Substitutions in a minibinder against an AraC/XylS-type protein

The target is an HTH araC/xylS-type domain-containing protein from Actinomycetes.

Target sequence: MTVSAAFGAERRAATQNAEAGTAQGGAGIERGERGNHVLLLDLETFDPKDRVDAFHEALTDDSVPNDIAHETSATGIRARIEAWRLGPLDLVDVRSTGFEVRRTARHVRGHRERPVVSFSLQTSGVHHAENADERYLLGTDDVAVFHELAPRRYGWSGEGSSQAVTIDMEHLGVPVDTVVRASVRLRSSPLHDLVLNHLRTLWRDPGTLAADPGAATLGNGTTDLFRALLTSAAHDTDDRRVRAAMDDSLATRVMAYVRRNLTDPELTPERIAREHAVSRRQLYAVLGRAGISLEQWVIGERLETACRLLTSPRHVGLPISAVAARSGFTSPSHFTRRFRAAYGVTPREWRRLRIQDTARSRPTDS

Starting binder sequence: GLVERMYYRMRRAMIRLFRRALRDLFERVRRERGPGARLTPDERREFDRIYDNFFRNLDALEDQFDRFVR

Structure prediction before any mutation:
Amino acid sequence: MTVSAAFGAERRAATQNAEAGTAQGGAGIERGERGNHVLLLDLETFDPKDRVDAFHEALTDDSVPNDIAHETSATGIRARIEAWRLGPLDLVDVRSTGFEVRRTARHVRGHRERPVVSFSLQTSGVHHAENADERYLLGTDDVAVFHELAPRRYGWSGEGSSQAVTIDMEHLGVPVDTVVRASVRLRSSPLHDLVLNHLRTLWRDPGTLAADPGAATLGNGTTDLFRALLTSAAHDTDDRRVRAAMDDSLATRVMAYVRRNLTDPELTPERIAREHAVSRRQLYAVLGRAGISLEQWVIGERLETACRLLTSPRHVGLPISAVAARSGFTSPSHFTRRFRAAYGVTPREWRRLRIQDTARSRPTDS
Amino acid sequence: GLVERMYYRMRRAMIRLFRRALRDLFERVRRERGPGARLTPDERREFDRIYDNFFRNLDALEDQFDRFVR
């Protein structure tokens, strides 16, 4: 075999994978007869030198950014991630060597996917978590709720495993405030142990449950149990932890609102405050405590949107002026100046650099 | 949701790592013996391992995900 012939094999493989990625949506197999299981990651199938890249791709990219650190050497890490589907719910089992995920305020601002909520059990090891400047440990007798609306850190030392039930926040249909309020006080609800025991039962044999004809109905019923627990735990109370969690998430909720309205000429501080049921003073105070100037943050958000457009495969051909307009800037020259001031390179230079980096790996600082 | 995000990212990672592994092999051959050089038997076995591992793992992931979403 010659080098030229071997290179042809690489091209054929890339073409097959591109076609499979775009064409597979319509050719699905009936859920009830074949189970709803997928092995998303098994690091043992990767060359040791590639394991860190594979692990990080499972948990993070430009649309859902995070920082990830590993306790052991890059070639010594192990992980297995698999999932089952139960109607609107995904049951996700993570087993791995020690790691930590850090999600900063910048990462939360860069989040572009529909947020999910997870109801999580730690099944081995000790889960370390940090939210709203509070550190805590999650044992096997706790249900934890994780949302994507605020900065956090989480992970474990040594080998560990967790079992999470995840759902799109929009499908969950509980007000965002309720999710945030409940997340710091689940144990205070009389429904906590009911939901804990239900989750333990789901996790005894998820494959059998996912294959059952009643799986979608079970998933809908389980979602109602989650709604009940969140409503119960969020019950109106003057709790300092609840106030801290609400304040900590306000900046993120404002960021989501601004992203949806970036090009709206009527996006004002007054409208933002009204939409979030806070005074203008309270809005600025909470943003100030998070280190956020509202005006500078809006400009930064528009620049971050531009970064993603400049490197998106779908938008690689867009002129710089079109990128500026889609990001909410009215002047391409103003856009270029603000972009250079923030990132040290022009938008054209950024696109060129990201195309080279995409051929090697994806950066995490978008 | 979350599983779809992980699937598309893992698929992309597998393709990228496959391309990188082949590129490293071909650049090494080219550097050592110049353009158009034939693969040695050991290099052919390395190519076959890279090729077979990629397609086995990708086909498994795609088949499972197709069932998962339907």
């Amino acid at each position: 075999m010659t080098v030229s012939a071997a290179f042809g094999a690489e091209r054929r493989a890339a073409t097959q994978n591109a076609e499979a990625g775009t064409a597979q949506g319509g050719a699905g197999i009936e859920r009830g007869e074949r189970g709803n299981h997928v092995l998303l990651l098994d690091l043992e199938t990767f060359d040791p030198k590639d394991r860190v890249d594979a692990f990080h791709e499972a948990l993070t990219d430009d649309s859902v950014p995070n920082d990830i650190a590993h306790e052991t050497s890059a070639t010594g890490i192990r992980a297995r991630i698999e999932a089952w589907r139960l109607g609107p719910l995904d049951l996700v089992d993570v087993r791995s060597t020690g790691f930590e995920v850090r999600r900063t305020a910048r990462h939360v601002r860069g989040h572009r996917e529909r947020p999910v909520v997870s109801f999580s059990l730690q099944t081995s090891g000790v889960h370390h978590a940090e939210n709203a400047d509070e550190r805590y440990l999650l044992g096997t007798d706790d249900v934890a709720v994780f949302h994507e609306l605020a900065p956090r850190r989480y992970g474990w030392s040594g080998e560990g495993s967790s079992q999470a039930v995840t759902i799109d926040m929009e499908h969950l249909g509980v007000p965002v405030d309720t999710v945030v309020r409940a997340s710091v006080r689940l144990r205070s609800s009389p429904l906590h142990d009911l939901v804990l025991n239900h989750l333990r039962t789901l996790w005894r044999d998820p494959g059998t449950l996912a294959a059952d004809p009643g799986a979608a109905t079970l998933g809908n019923g389980t979602t109602d149990l989650f709604r009940a627990l969140l409503t119960s735990a969020a019950h109106d109370t003057d709790d300092r932890r609840v106030r801290a969690a609400m304040d900590d998430s306000l900046a993120t909720r404002v960021m989501a609102y601004v992203r949806r309205n970036l090009t709206d000429p009527e996006l004002t501080p007054e409208r933002i405050a009204r939409e979030h049921a806070v005074s203008r003073r309270q809005l600025y105070a909470v943003l100030g405590r998070a280190g956020i100037s509202l005006e500078q943050w809006v400009i930064g958000e528009r620049l971050e949107t531009a970064c993603r457009l400049l490197t998106s495969p779908r938008h690689v051909g867009l002129p710089i002026s079109a990128v500026a307009a889609r990001s909410g800037f009215t002047s391409p020259s103003h856009f270029t100046r603000r972009f250079r001031a923030a990132y040290g390179v022009t938008p054209r230079e950024w696109r060129r650099l990201r195309i080279q980096d995409t051929a090697r790996s994806r950066p995490t600082d978008s | 949701g979350l599983v779809e995000r992980m699937y598309y990212r893992m698929r992309r990672a597998m393709i990228r790592l496959f391309r990188r592994a082949l590129r490293d092999l071909f650049e090494r051959v080219r550097r050592e013996r110049g353009p158009g050089a034939r693969l040695t038997p050991d290099e052919r076995r390395e190519f076959d391992r890279i090729y077979d591992n990629f397609f086995r793992n990708l086909d498994a992931l795609e088949d499972q995900f197709d069932r998962f979403v339907r």

All structures and effects on binding described here are computed predictions rather than measurements.

The first variant, p.Arg5Val, replaces an arginine in the binder's first helix that lies against target Val64 and Glu113 and forms a salt bridge with Glu148. Predicted binding is reduced. Valine retains only the Glu113 contact and the binder shifts, suggesting that this site needs arginine's reach and charge.

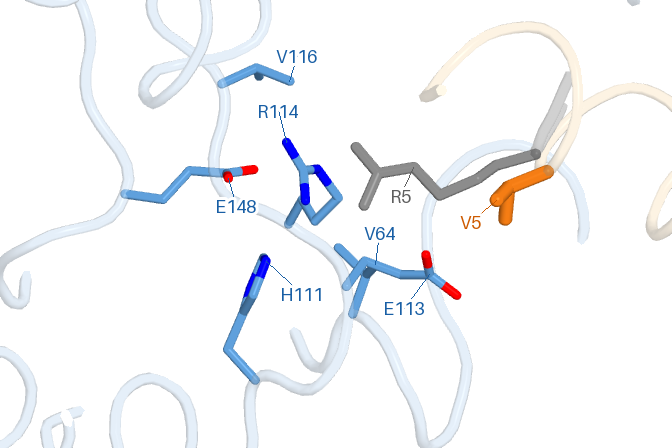
The p.Arg5Val site, with the old side chain gray, the new one orange and target residues, including Val64, Glu113 and Glu148, blue. These views use one predicted model apiece and draw its polar contacts as dashes; a bond that most other predictions lack is treated as absent in the text.

The next variant combines p.Arg16Tyr, p.Arg38Tyr and p.Asn53Ile. In the parent sequence, Arg16 of the first helix pairs with target Asp53 and Glu57, loop residue Arg38 has no stable partner, and Asn53 of the second helix grazes target Thr45. This is expected to be a much weaker binder. No reliable complex emerges; losing the Arg16 salt bridges is a plausible cause, although the substitutions cannot be separated.

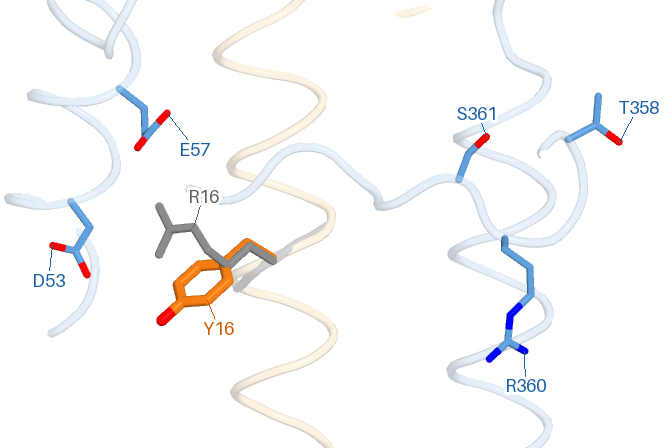
The p.Arg16Tyr site with target Asp53 and Glu57.

In the second helix, p.Arg67Gln alters a residue that only brushes target Gly35 and Asn36. The substitution is predicted to be harmless, but is not retained. Glutamine still skims Gly35 in a shifted complex, so the arginine probably contributes little.

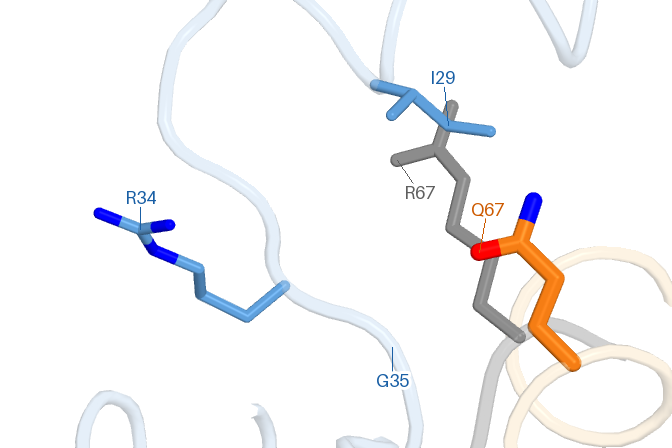
The p.Arg67Gln site with target Ile29, Arg34 and Gly35.

Another variant joins p.Phe26Leu, p.Leu61Trp and p.Arg67Tyr. Phe26 of the first helix rests on target Val3 and Ala6, while in the second helix Leu61 lightly touches the target strand from Val38 to Leu40 and Arg67 brushes Gly35 and Asn36. Predicted binding is essentially unchanged, and the parent sequence stands. Leu26 meets target Ala6 and Phe7, Trp61 hydrogen-bonds to the backbone of target Leu39, and Tyr67 lies against target Arg31. Losses elsewhere, including the contact of binder Met14 with target Phe46, may offset these gains.

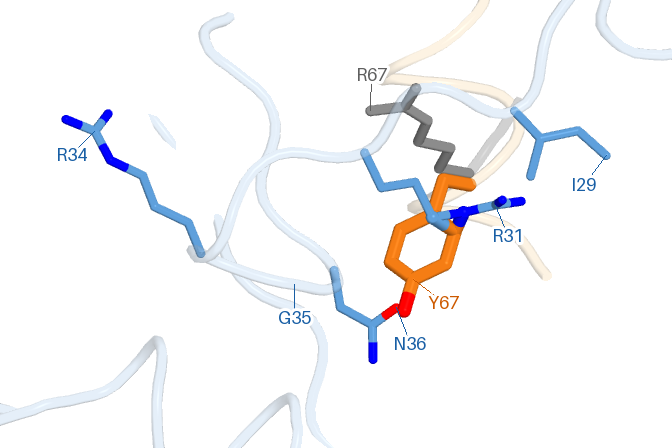
The p.Arg67Tyr site with target Arg31, Gly35 and Asn36.

The substitutions p.Ile15Asn and p.Arg20Lys in the first helix come with p.Arg38Ile in the loop. Of the original residues, only Arg20 engages the target steadily, through salt bridges to Asp50 and Asp53. The variant is predicted to bind worse. Lys20 holds neither bridge, while Asn15 and Ile38 merely graze target Ala14 and Met1, respectively. Arginine's broad guanidinium group may span the aspartates better than lysine's amine, though the other substitutions could share responsibility.

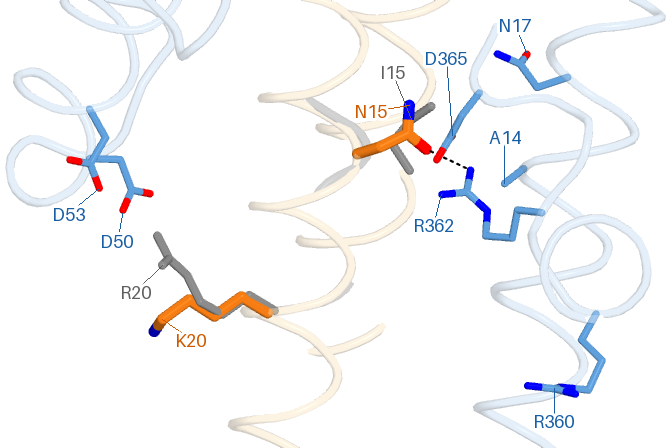
The p.Arg20Lys and p.Ile15Asn sites with target Ala14, Asn17, Asp50 and Asp53.

With p.Met10Lys, the change falls on a first-helix methionine nestled among target Leu41, Phe46 and Ala58. It is predicted to impair binding severely. The binder can no longer be placed with confidence, probably because burying a charge in this nonpolar patch is costly.

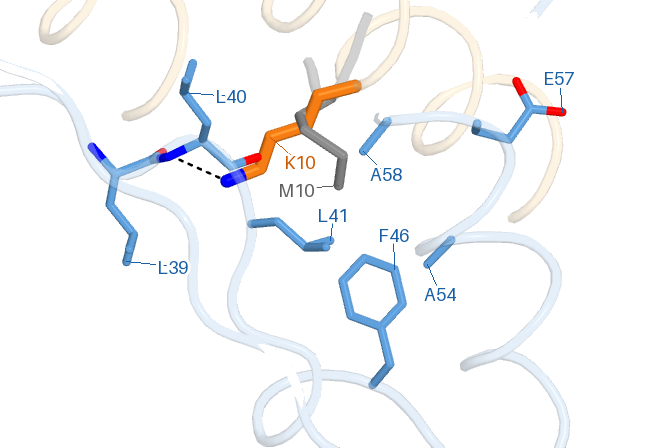
The p.Met10Lys site with target Leu41, Phe46 and Ala58.

The variant p.Tyr51Trp replaces a second-helix tyrosine that rests on target Ala9. It is predicted to improve binding and becomes the parent sequence. Tryptophan reaches target Glu10 as well as Ala9, so its larger ring system probably covers this helix more fully.

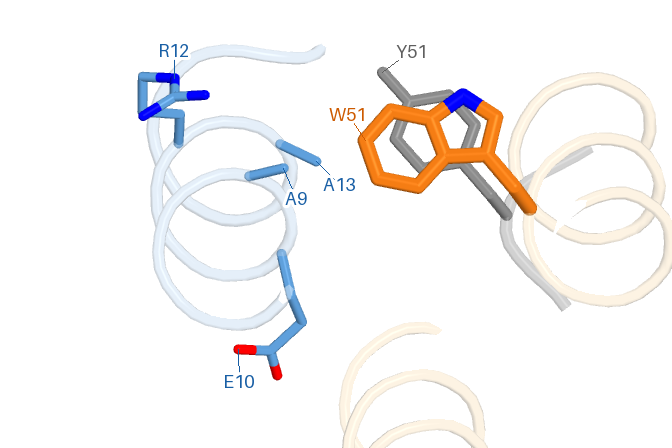
The p.Tyr51Trp site with target Ala9, Glu10, Arg12 and Ala13.

On this background, p.Leu17His changes a first-helix leucine that lies against target Phe46 and Asp50. Predicted binding is greatly reduced. Histidine keeps the same neighbours, but the binder shifts and its Met14 loses contact with target Phe46. The more polar ring may suit this patch less well, at least with the rest of the binder unaltered.

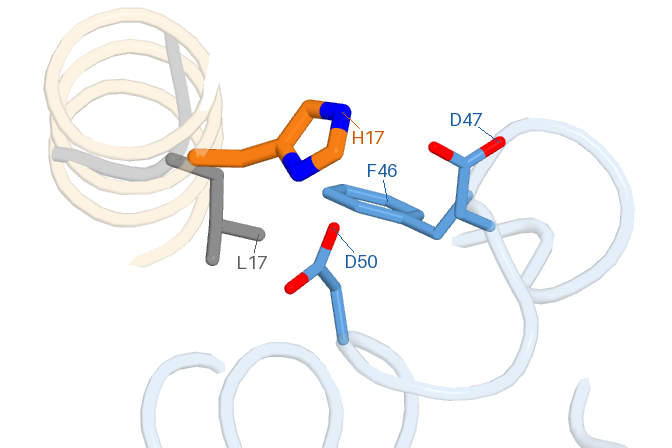
The p.Leu17His site with target Phe46, Asp47 and Asp50, the old binder superimposed on the new pose.

One helical turn away, p.Ala13Asn replaces an alanine that sits against target Glu57. The variant is predicted to bind far worse. Asparagine still touches Glu57, but binder Met10 parts from target Phe46, and binder Arg16 and Arg20 lose their bridges to target Glu57 and Asp53, respectively. A larger, polar side chain seems to disturb the close fit of the helix.

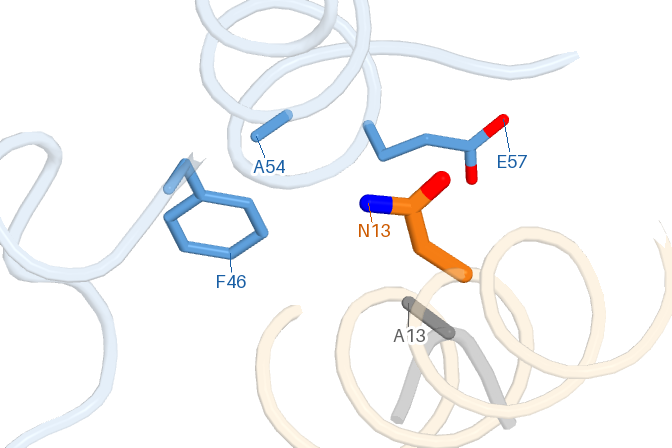
The p.Ala13Asn site with target Phe46, Ala54 and Glu57.

The next variant carries p.Leu39Ile in the loop with p.Glu62Asp and p.Phe68Tyr in the second helix. Binder Leu39 grazes target Met1, and Glu62 grazes target Asn17 and Ala18. Phe68 lodges among target Asn36, His37, Val38, Ala83, Trp84, Arg85 and Asp90. The combination is predicted to be harmful. Ile39 settles against Met1, Asp62 has no lasting contact, and Tyr68 hydrogen-bonds to target Asp90 and the backbones of Gly35 and Trp84. These bonds may not repay the cost of burying a hydroxyl, although tyrosine is not tested alone.

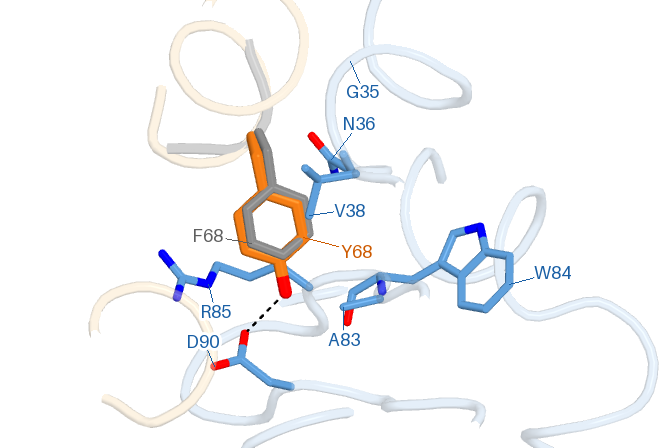
The p.Phe68Tyr site with target Gly35, Val38, Trp84 and Asp90.

Within the first helix, p.Leu2Trp, p.Leu17His and p.Phe26Arg are made together. In the parent sequence, Leu2 touches target Thr166, Leu17 target Phe46 and Asp50, and Phe26 target Val3 and Ala6. Predicted binding is about the same, and the variant is not kept. Trp2 reaches target Ile81, Val92 and Val116, His17 keeps leucine's partners, and Arg26 lies along target Val3 and Phe7, while binder Arg12 loses its salt bridges. Since p.Leu17His alone is predicted to be very harmful, one or both companions appear to compensate, perhaps through tryptophan's hydrophobic contacts.

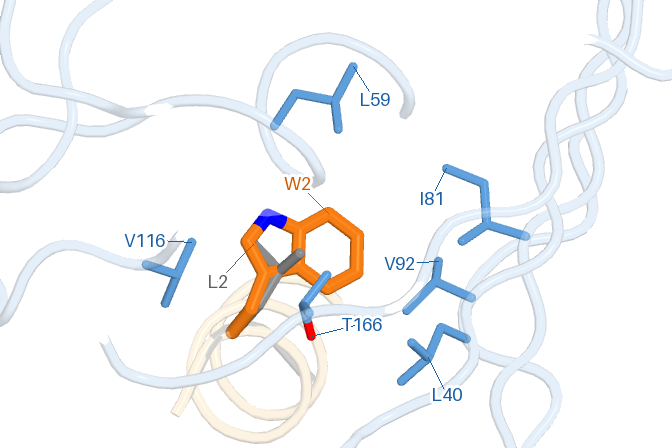
The p.Leu2Trp site with target Ile81, Val92, Val116 and Thr166.

The substitution p.Phe26Arg recurs with p.Arg38Glu in the loop and p.Asp63Arg in the second helix. Phe26 rests on target Val3 and Ala6, whereas Arg38 and Asp63 lack stable target partners. This variant is expected to be a stronger binder and becomes the parent sequence. Arg26 again meets target Val3 and Phe7, joined by binder Val29 and Leu22, respectively, and binder Arg11 hydrogen-bonds to the backbone of target Asn17. Closer packing on the target's N-terminal helix may explain the gain. Glu38 and Arg63 make no persistent contact, but their reversed charges could act indirectly, so no single substitution can be credited.

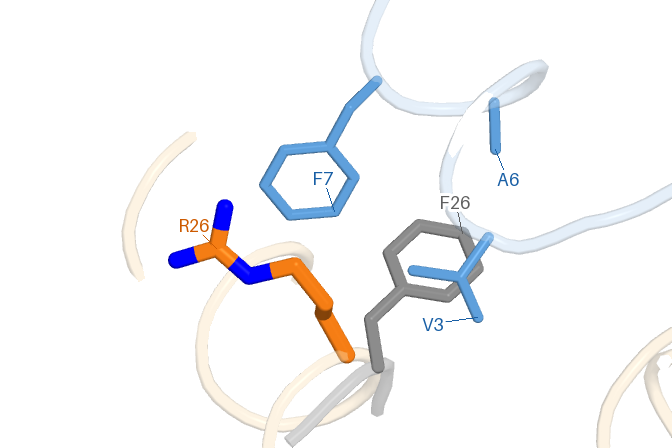
The p.Phe26Arg site with target Val3, Ala6 and Phe7.

The variant p.Phe68Asn replaces the second-helix ring that sits among target Asn36 to Val38, Ala83 to Arg85, and Asp90. It is predicted to be very harmful. No dependable binding arrangement is found, presumably because a small amide cannot replace the ring's broad nonpolar contact with these strands.

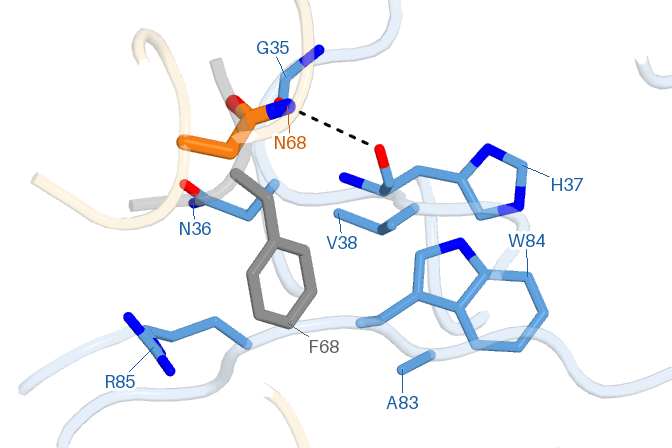
The p.Phe68Asn site with target His37, Val38, Ala83 and Trp84.

Beside it, p.Arg67Asn removes an arginine that, in the current parent sequence, touches target Gly35 and forms a salt bridge with Glu33. Predicted binding is effectively unchanged, and arginine stays. Asparagine only skims target Gly35 and Asn36, suggesting that the bridge to this loop is dispensable.

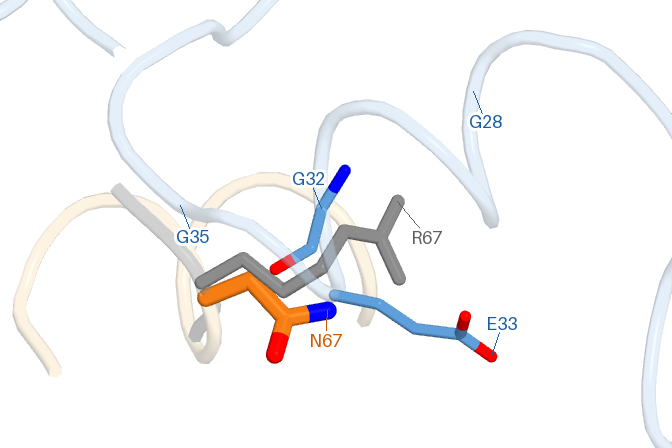
The p.Arg67Asn site with target Gly32, Glu33 and Gly35.

Earlier in the second helix, p.Arg44Glu reverses the charge of a residue lying against target Met1. The substitution is predicted to be harmless and is not adopted. Glutamate has no regular partner, so this contact with the target's terminus probably matters little.

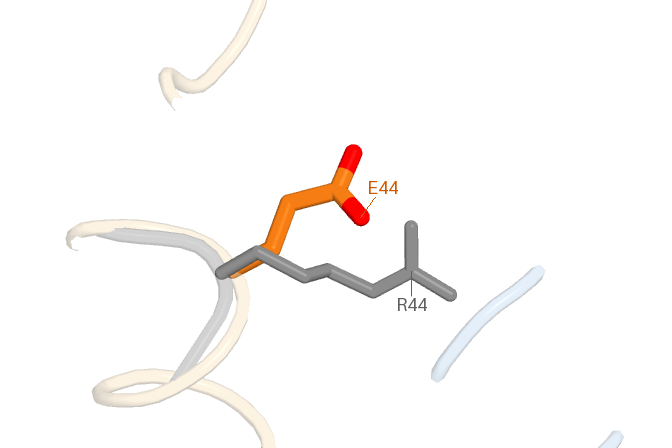
The p.Arg44Glu site, the old binder superimposed on the new pose, with no target residue close enough to be drawn.

The best design carries p.Phe26Arg, p.Arg38Glu, p.Tyr51Trp and p.Asp63Arg. It is predicted to bind far better than the starting binder, and its interface is modelled with confidence.

Final binder sequence: GLVERMYYRMRRAMIRLFRRALRDLRERVRRERGPGAELTPDERREFDRIWDNFFRNLDALERQFDRFVR

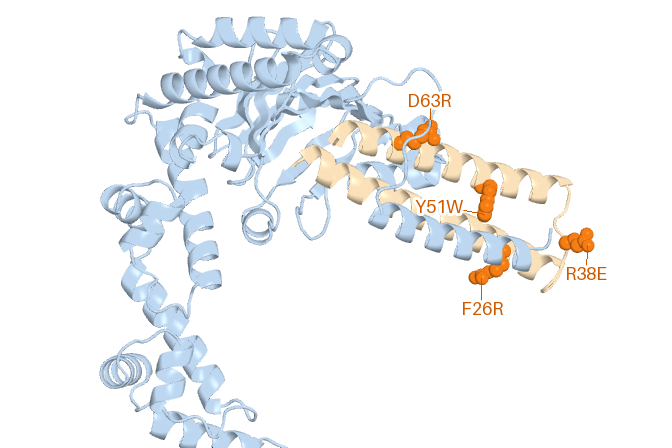
The whole final complex, with the target pale blue, the binder pale orange and side chains that differ from the start as orange spheres.

The predictions favor a binder whose first helix combines nonpolar packing with arginines facing the target's acidic residues. On the binder, this means a hydrophobic Met10 against target Leu41, Phe46 and Ala58, a small Ala13, and preferably Leu17. Binder Arg5 pairs with target Glu148, while Arg16 and Arg20 face target Asp50, Asp53 and Glu57, although their value is inferred from combined substitutions. In the second helix, the predictions favor tryptophan at position 51 against the target's N-terminal helix and phenylalanine at position 68 against its strands. Binder Arg26, Glu38 and Arg63 are favored as a set, and positions 44 and 67 tolerate the replacements tried. The models argue against a charge at position 10, a larger polar residue at 13, uncompensated histidine at 17 and a small polar residue at 68, and against assuming that added hydrogen bonds improve predicted binding.